Designing an antibody against a bacterial DNA polymerase beta domain protein

The site on this bacterial DNA polymerase beta domain protein mixes greasy side chains with acidic and basic ones across helices, strands and loops. An antibody covering it faces a chemical tradeoff: burying the hydrophobic parts also strips water from their charged neighbours.

Target sequence: MGIRELLDQQRSEILRIAAQHGAYNVRVFGSVARGEAQPDSDIDLLVELESSRSLLDRVALMQDLEDLLGIKVEVATEKGLQASIRDRILSEALPL

Starting antibody Fv: VH: EVQLVESGGGLVQPGGSLRLSCVASGFTFSKYEMNWVRQAPGKGLEWLSYILSRASFAYYADSVKGRFTISRDNAKNSMYLQMNSLRAEDTAVYYCVRQYFGIIEGRVTLADMSWGQGTLVTVSS VL: DIVMTQSPLSLPVTPGEPASISCRSSQSLLSQGRNLLDWYLQKPGQSPQLLIYLASNRASGVPDRFSGSGSGTDFTLKISRVEAEDVGVYYCMQLYDHLTFGQGTRLEIK

Backbone model:
């Protein structure tokens, strides 16, 4: 099963887990969003976090999603995007 | 043993630039987020930036945003701080600090924060 | 930014007597059952050294006369009997978001 197909199948559960950690506006970027993912590709997610959430909420979200999907997941926020890549990442990001 | 060794400090004029390096050993560097923290002479500690394990994602204090850029090279176990448009108030000892968690085999692993010895940057005419 | 407020900022202590340092955060530091706060000692001329992690756990090699307590927004570092080697500046640091530090408490022998 391809990574994009897995994300489609698990969409509701991904969004539920994200909400548990205060994450919303969940988008995929990187090789998966560009249609260039390989079997060993990471899943790159861009989220927004509620202002009351800690750094541990971001990393716990990553851990829970890796448990669900069986694939390495990276979670970043818009605030964390470095200026040199911000426009590119935002233009390629796709909503789950 | 975890070691973090900063280098690249020195004397620079206002408006100048300087690049700090931090070389890490004793742990799997690529699995940990990393911080820069500074301390002006006789003053308290100030966080400047941290960088995720992927070099494309970083967070900055307002005092340095737009002037400083954090980066990392996981193949060289190294983190960097590019400091541009330096001001007298940037005079400080700069510390490399390992984040209190890493991602090991897909798991969040808690660890002690580790500090380097620091490197002194002096911004003066 | 999460503001960390320490008191007192200056703490002269007679050797052998107890000392107590307070740290208050502008929001709760409790996350997933953990209080995300550390205490550091910076001895004269040295880099900061970890004393207490996650509010109440002594770091390796730290004497048991040091203890941390508190939860949420209010935290305390106690030294049961101050020794001359305890001189320095004590900082609380929150780990909840990007690091912020208390102003420091200078402990001196009077």
């Amino acid at each position: 099963m391809g990574i994009r197909e897995l994300l489609d199948q698990q969409r509701s559960e991904i969004l539920r887990i994200a909400a548990q950690h205060g994450a919303y506006n969940v988008r995929v970027f990187g090789s998966v969003a560009r249609g260039e993912a390989q079997p060993d590709s990471d899943i790159d997610l861009l989220v927004e976090l509620e202002s009351s959430r800690s750094l541990l909420d971001r990393v716990a979200l990553m851990q829970d999603l890796e448990d669900l999907l069986g694939i390495k997941v990276e979670v970043a926020t818009e605030k964390g995007l470095q200026a040199s890549i911000r426009d590119r990442i935002l233009s390629e990001a796709l909503p789950l | 043993e975890v070691q973090l060794v900063e280098s690249g400090g020195g004397l620079v004029q206002p408006g100048g630039s300087l690049r700090l390096s931090c070389v890490a050993s004793g742990f799997t560097f690529s699995k940990y987020e990393m911080n820069w923290v500074r301390q002006a002479p006789g003053k308290g500690l100030e966080w400047l930036s941290y960088i995720l394990s992927r070099a494309s994602f970083a967070y900055y204090a307002d005092s340095v945003k737009g002037r400083f850029t954090i980066s990392r090279d996981n193949a060289k176990n190294s983190m960097y701080l590019q400091m541009n448009s330096l001001r007298a108030e940037d005079t400080a000892v700069y510390y490399c600090v390992r984040q209190y968690f890493g991602i090991i085999e897909g798991r969040v692993t808690l660890a002690d924060m580790s500090w380097g010895q620091g490197t002194l940057v002096t911004v003066s005419s | 930014d999460i503001v960390m407020t320490q008191s007192p900022l200056s703490l002269p202590v007679t050797p052998g007597e107890p000392a107590s340092i307070s740290c208050r955060s502008s929001q709760s530091l409790l996350s997933q059952g953990r209080n995300l706060l550390d205490w550091y000692l910076q001895k004269p001329g040295q880099s900061p050294q970890l004393l207490i992690y996650l509010a109440s756990n002594r770091a390796s090699g730290v004497p048991d006369r040091f203890s941390g307590s508190g939860s949420g927004t209010d935290f305390t570092l106690k030294i049961s009997r101050v020794e001359a080697e305890d001189v320095g500046v004590y900082y609380c640091m929150q780990l909840y978001d990007h690091l912020t530090f208390g102003q420091g408490t200078r402990l001196e022998i009077k």

All structures and outcomes here are computed predictions, untested by experiment. Numbering is sequential along each chain, with antibody residues marked heavy or light and unmarked residues belonging to the target. Each mutant is built on the incumbent, the best design so far.

The first mutant combines heavy E33->G, heavy A55->F and light L95->N, and comes out behind the start in the prediction. The phenylalanine gains packing against D44, but glycine gives up a salt bridge to R58, and light N95 loses a faint contact with L55. The missing ion pair is a plausible cause.

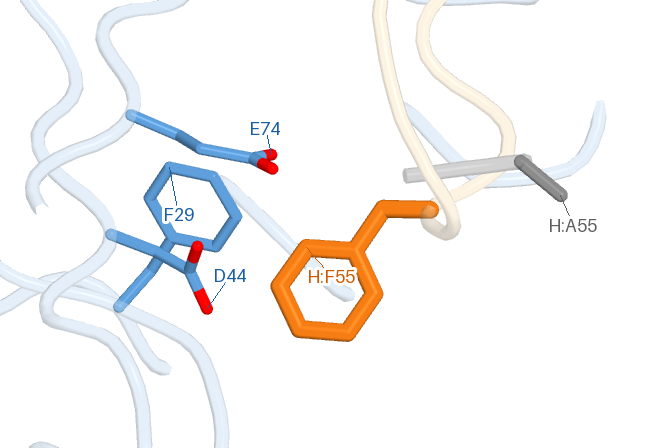
Heavy A55->F near target F29, D44 and E74, with the old binder laid onto the new pose, the old side chain gray, the new one orange and target residues blue. In every panel, a dashed line is a polar contact in that particular model; the discussion ignores those that don't recur across predictions.

Heavy I103->R with light Q32->N comes out ahead in the prediction and becomes the incumbent. In CDR-H3, heavy 103 trades packing on V59 and M62 for a salt bridge to D64. The shorter light N32 leaves L56 and only grazes R53 and D57. A long, basic side chain probably suits the acidic part of this helix.

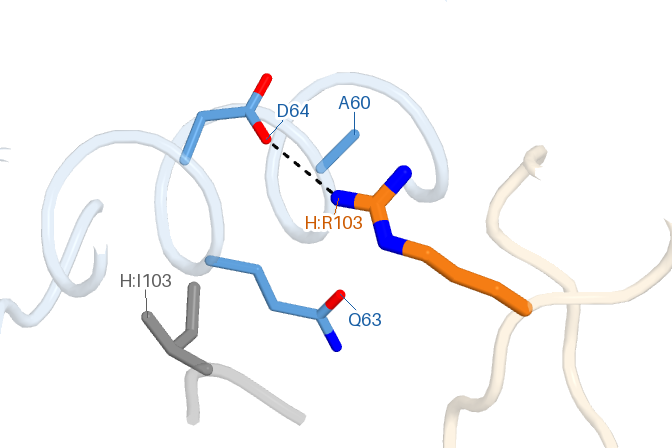
Heavy I103->R with target A60, Q63 and D64, the old binder overlaid on the new pose.

With heavy L52->I, heavy F57->Y and heavy F101->G, the design falls far behind. Glycine removes the ring that lies against L55, L56 and V59. Heavy Y57 loses F29, L46 and L81, while heavy I52 no longer rests on E74 and A76. Thinning the hydrophobic cover in both CDR-H2 and CDR-H3 likely explains the large drop.

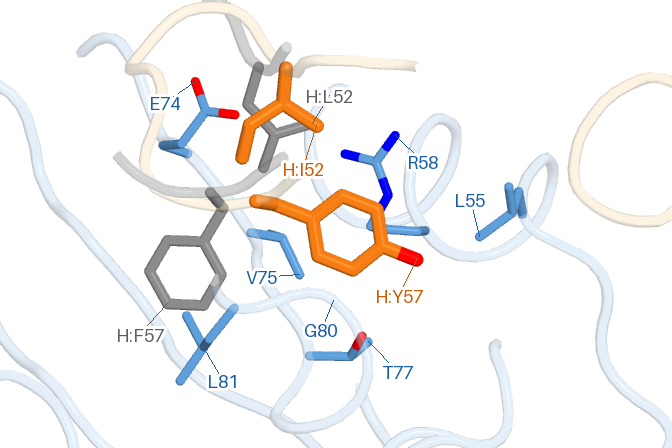
Heavy F57->Y and heavy L52->I with target R58, E74, T77, G80 and L81.

Heavy F57->P plus heavy Y59->K comes out about level, so the incumbent stays. Proline keeps only A76 and L81 from the ring's broad footprint. Lysine loses the tyrosine's hydrogen bond to T77 and its packing against K79. The contacts do not explain why this costs so little, but neither aromatic appears indispensable.

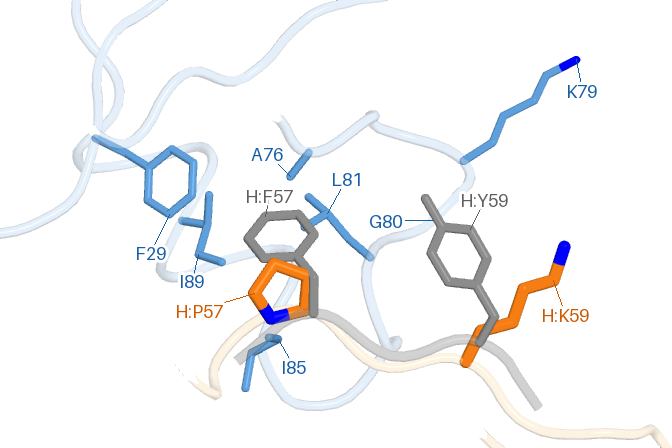
Heavy F57->P and heavy Y59->K with target F29, A76, K79, G80 and L81.

Heavy Y50->F, heavy S56->T and light L36->Q together land behind in the prediction. Threonine settles against I85, and glutamine adds S54 while keeping L56. Heavy F50, however, lacks the hydroxyl that hydrogen bonds to R58. As in the first mutant, taking a polar partner from that arginine may be the cost.

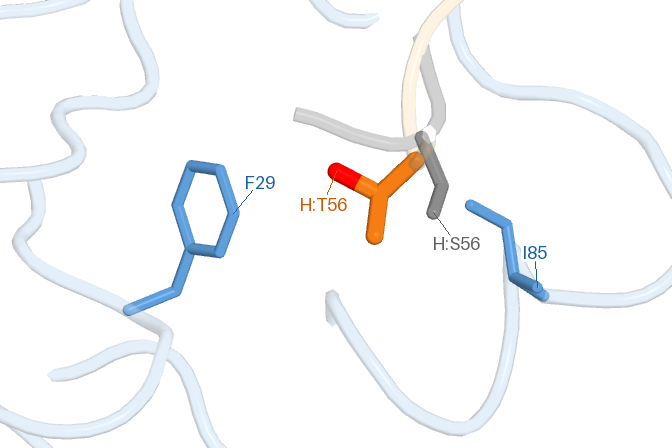
Heavy S56->T beside target F29 and I85.

Pairing heavy S30->V with heavy F101->R puts the mutant far behind. The arginine lies against M62, abandoning the phenylalanine's contacts with L55, L56 and V59, and heavy 30 loses its backbone hydrogen bond to K72. A flexible, charged side chain seems a poor replacement for a ring on this greasy helix face.

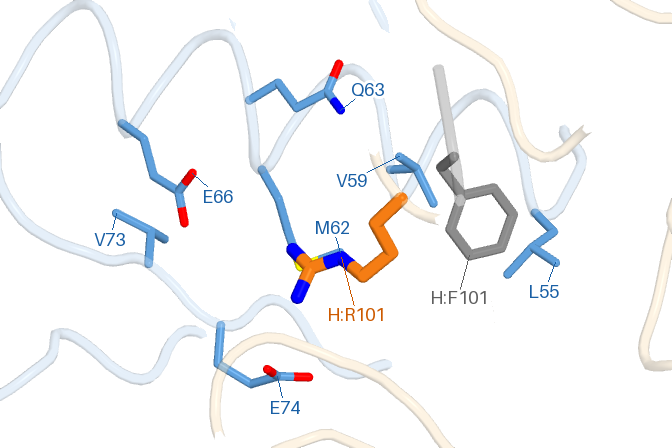
Heavy F101->R among target L55, V59, M62 and Q63.

The mutant carrying heavy F57->L, light S31->Y and light L36->R comes out behind. Heavy L57 retains only L81. Light Y31 exchanges a hydrogen bond to the S52 backbone for one to the L56 backbone, and light R36 still rests on L56. Since proline is tolerated at heavy 57, the bulkier light-chain residues are reasonable suspects.

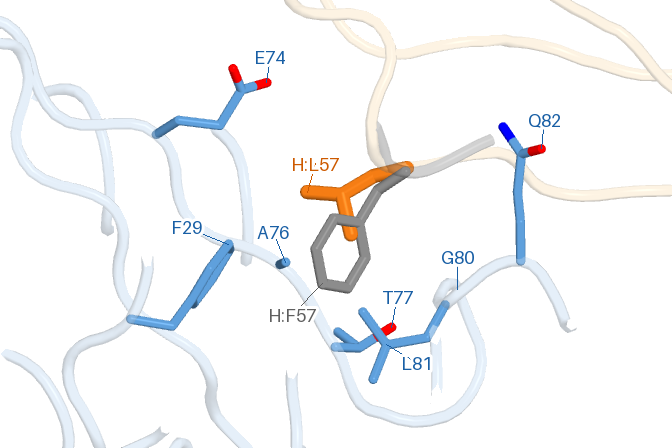
Heavy F57->L with target F29, A76, G80 and L81.

For heavy A58->V, heavy Y59->D and heavy F101->L, the prediction places the design far behind. Heavy 58 loses its backbone pairing with G80, and the aspartate holds none of the tyrosine's contacts. Heavy L101 makes no lasting contact with the helix, which suggests that hydrophobicity alone is not enough there.

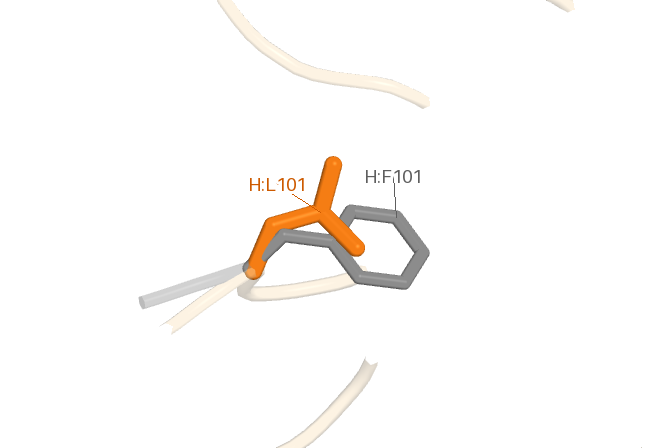
Heavy F101->L, the old binder overlaid on the new pose, with no target residue near enough to draw.

Heavy S53->E, heavy T109->F and light L36->Y leave the design behind the incumbent. The glutamate forms a salt bridge with K72, but sits near acidic D42 and E74, where serine offers E74 a side-chain hydrogen bond. Repulsion may outweigh the new pair. Heavy 109 only brushes L56 either way, and light Y36 adds packing on S54.

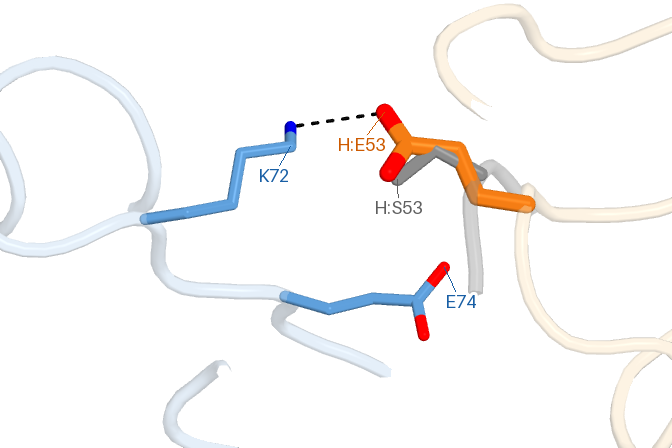
Heavy S53->E with target K72 and E74.

Light Y96->F with light H98->F comes out ahead in the prediction, and both are carried forward. Light F96 loses a hydrogen bond to the S51 backbone but packs against S52 and keeps its backbone pairing with L55. Light 98 only skims L55 before and after. A less polar CDR-L3 may suit this leucine's surroundings, though the contacts explain little.

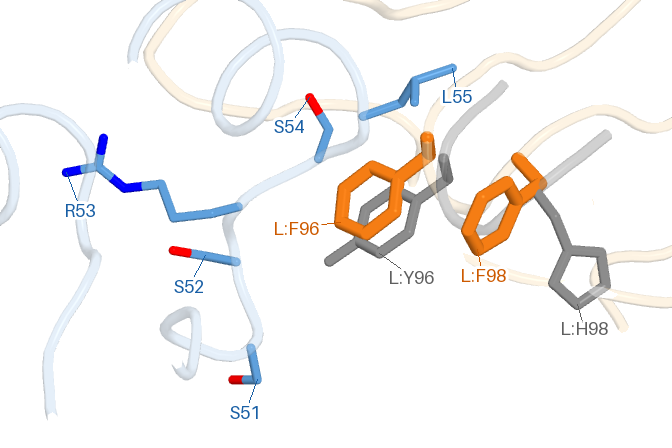
Light Y96->F and light H98->F along target S51 to L55.

Heavy K31->D, light L36->V and light L99->F move the design ahead, making a new incumbent. Reversing the charge at heavy 31 turns a marginal approach to K72 into a salt bridge. Light V36 sits more firmly on S54 and L56, and light F99 reaches L55, which the leucine does not. Charge matching and hydrophobic burial could both contribute.

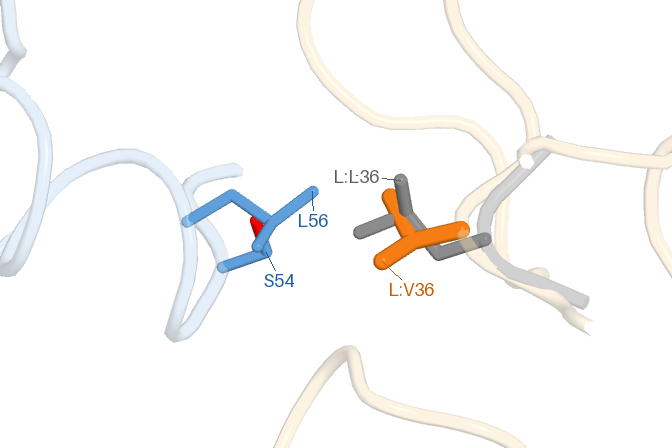
Light L36->V beside target S54 and L56.

With heavy V108->A and light F99->D, the mutant comes out behind in the prediction. Alanine preserves the valine's contacts with V59 and A60, whereas aspartate loses the ring's contact with L55. That points to light 99, where a carboxylate would be a poor neighbour for a leucine.

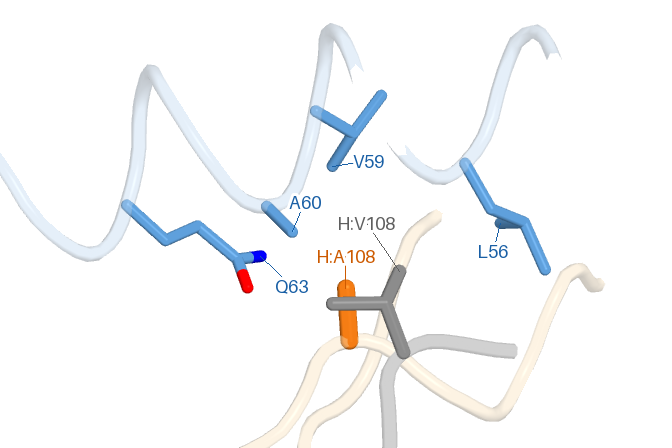
Heavy V108->A with target L56, V59, A60 and Q63.

The combination of heavy S53->A, heavy S56->P and heavy V108->I comes out ahead and takes over as incumbent. Alanine drops the side-chain hydrogen bond to E74 but keeps the backbone one. Proline firms up a faint contact with I85, and nearby heavy A55 gains F29, while heavy I108 loses V59 and A60. Threonine at heavy 56 also reaches I85 in a losing mutant, so any benefit from proline may lie in shaping the loop.

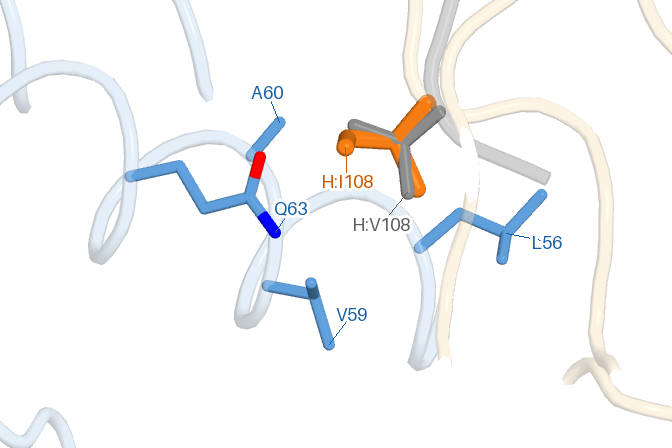
Heavy V108->I with target L56, V59, A60 and Q63.

Heavy L52->V plus light S31->L ends up far behind in the prediction. Leucine touches L56 but cannot make the serine's hydrogen bonds to the S52 and S54 backbone. Heavy 52 shifts from A76 to E74, and heavy A53 and heavy A55 lose their backbone bonds to E74. Either disturbance could account for the drop.

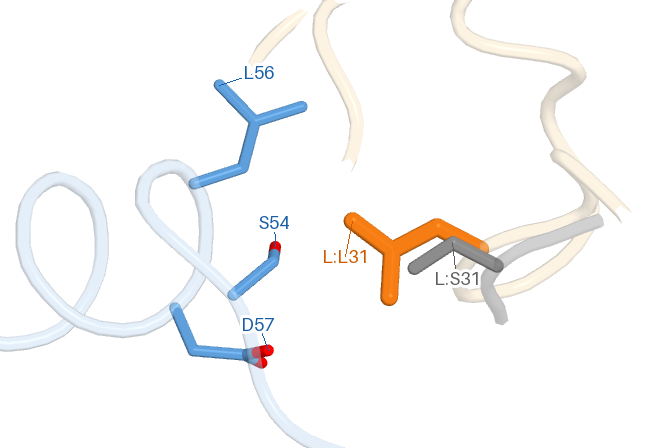
Light S31->L with target S54, L56 and D57, the old binder overlaid on the new pose.

A mutant with heavy D31->G and heavy F101->M comes out far behind. Glycine removes the salt bridge to K72. Methionine keeps V59 but contacts L55 in place of L56, and a flexible chain may cover this surface less well than a flat ring. The two effects cannot be separated.

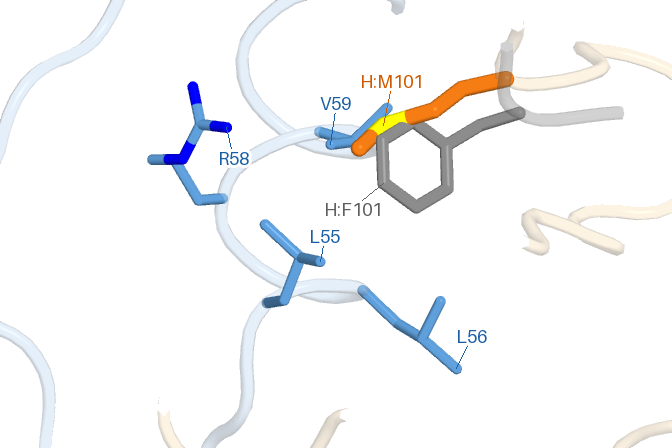
Heavy F101->M with target L55, L56, R58 and V59.

The best design overall comes out far ahead of the start in the prediction, with a confidently modelled interface. Its heavy chain carries K31->D, S53->A, S56->P, I103->R and V108->I, and its light chain carries Q32->N, L36->V, Y96->F, H98->F and L99->F.

Final sequence: VH: EVQLVESGGGLVQPGGSLRLSCVASGFTFSDYEMNWVRQAPGKGLEWLSYILARAPFAYYADSVKGRFTISRDNAKNSMYLQMNSLRAEDTAVYYCVRQYFGRIEGRITLADMSWGQGTLVTVSS VL: DIVMTQSPLSLPVTPGEPASISCRSSQSLLSNGRNVLDWYLQKPGQSPQLLIYLASNRASGVPDRFSGSGSGTDFTLKISRVEAEDVGVYYCMQLFDFFTFGQGTRLEIK

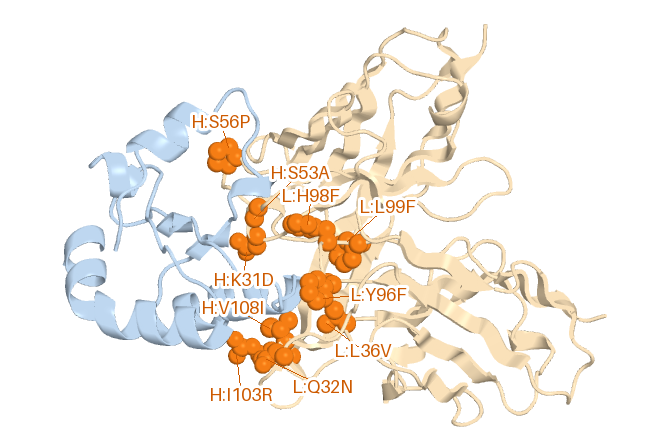
The whole final complex, with the target pale blue, the antibody pale orange and side chains that differ from the start as orange spheres.

The predictions favor hydrophobic cover over target L55, L56 and V59, supplied by phenylalanines at heavy 101, light 98 and light 99 and a compact valine at light 36, with light F96 on the adjoining loop. Around that patch they favor matched polar partners: heavy D31 for K72, heavy R103 for D64 and D67, heavy E33 and heavy Y50 for R58, and a small hydroxyl side chain at light 31 for the target backbone. CDR-H2 fares best with alanine at heavy 53, proline at heavy 56 and its backbone bonds to E74 and G80 intact. Heavy F57 and heavy Y59 make broad contact, yet tolerate at least one joint replacement.

The predictions argue against bulk at light 31, an acid at heavy 53 or light 99, and depriving R58 of partners. Because substitutions always come in groups, these assignments are inferences. The most consistent concerns heavy F101: every mutant that replaces it, whether with glycine, arginine, leucine or methionine, comes out far behind.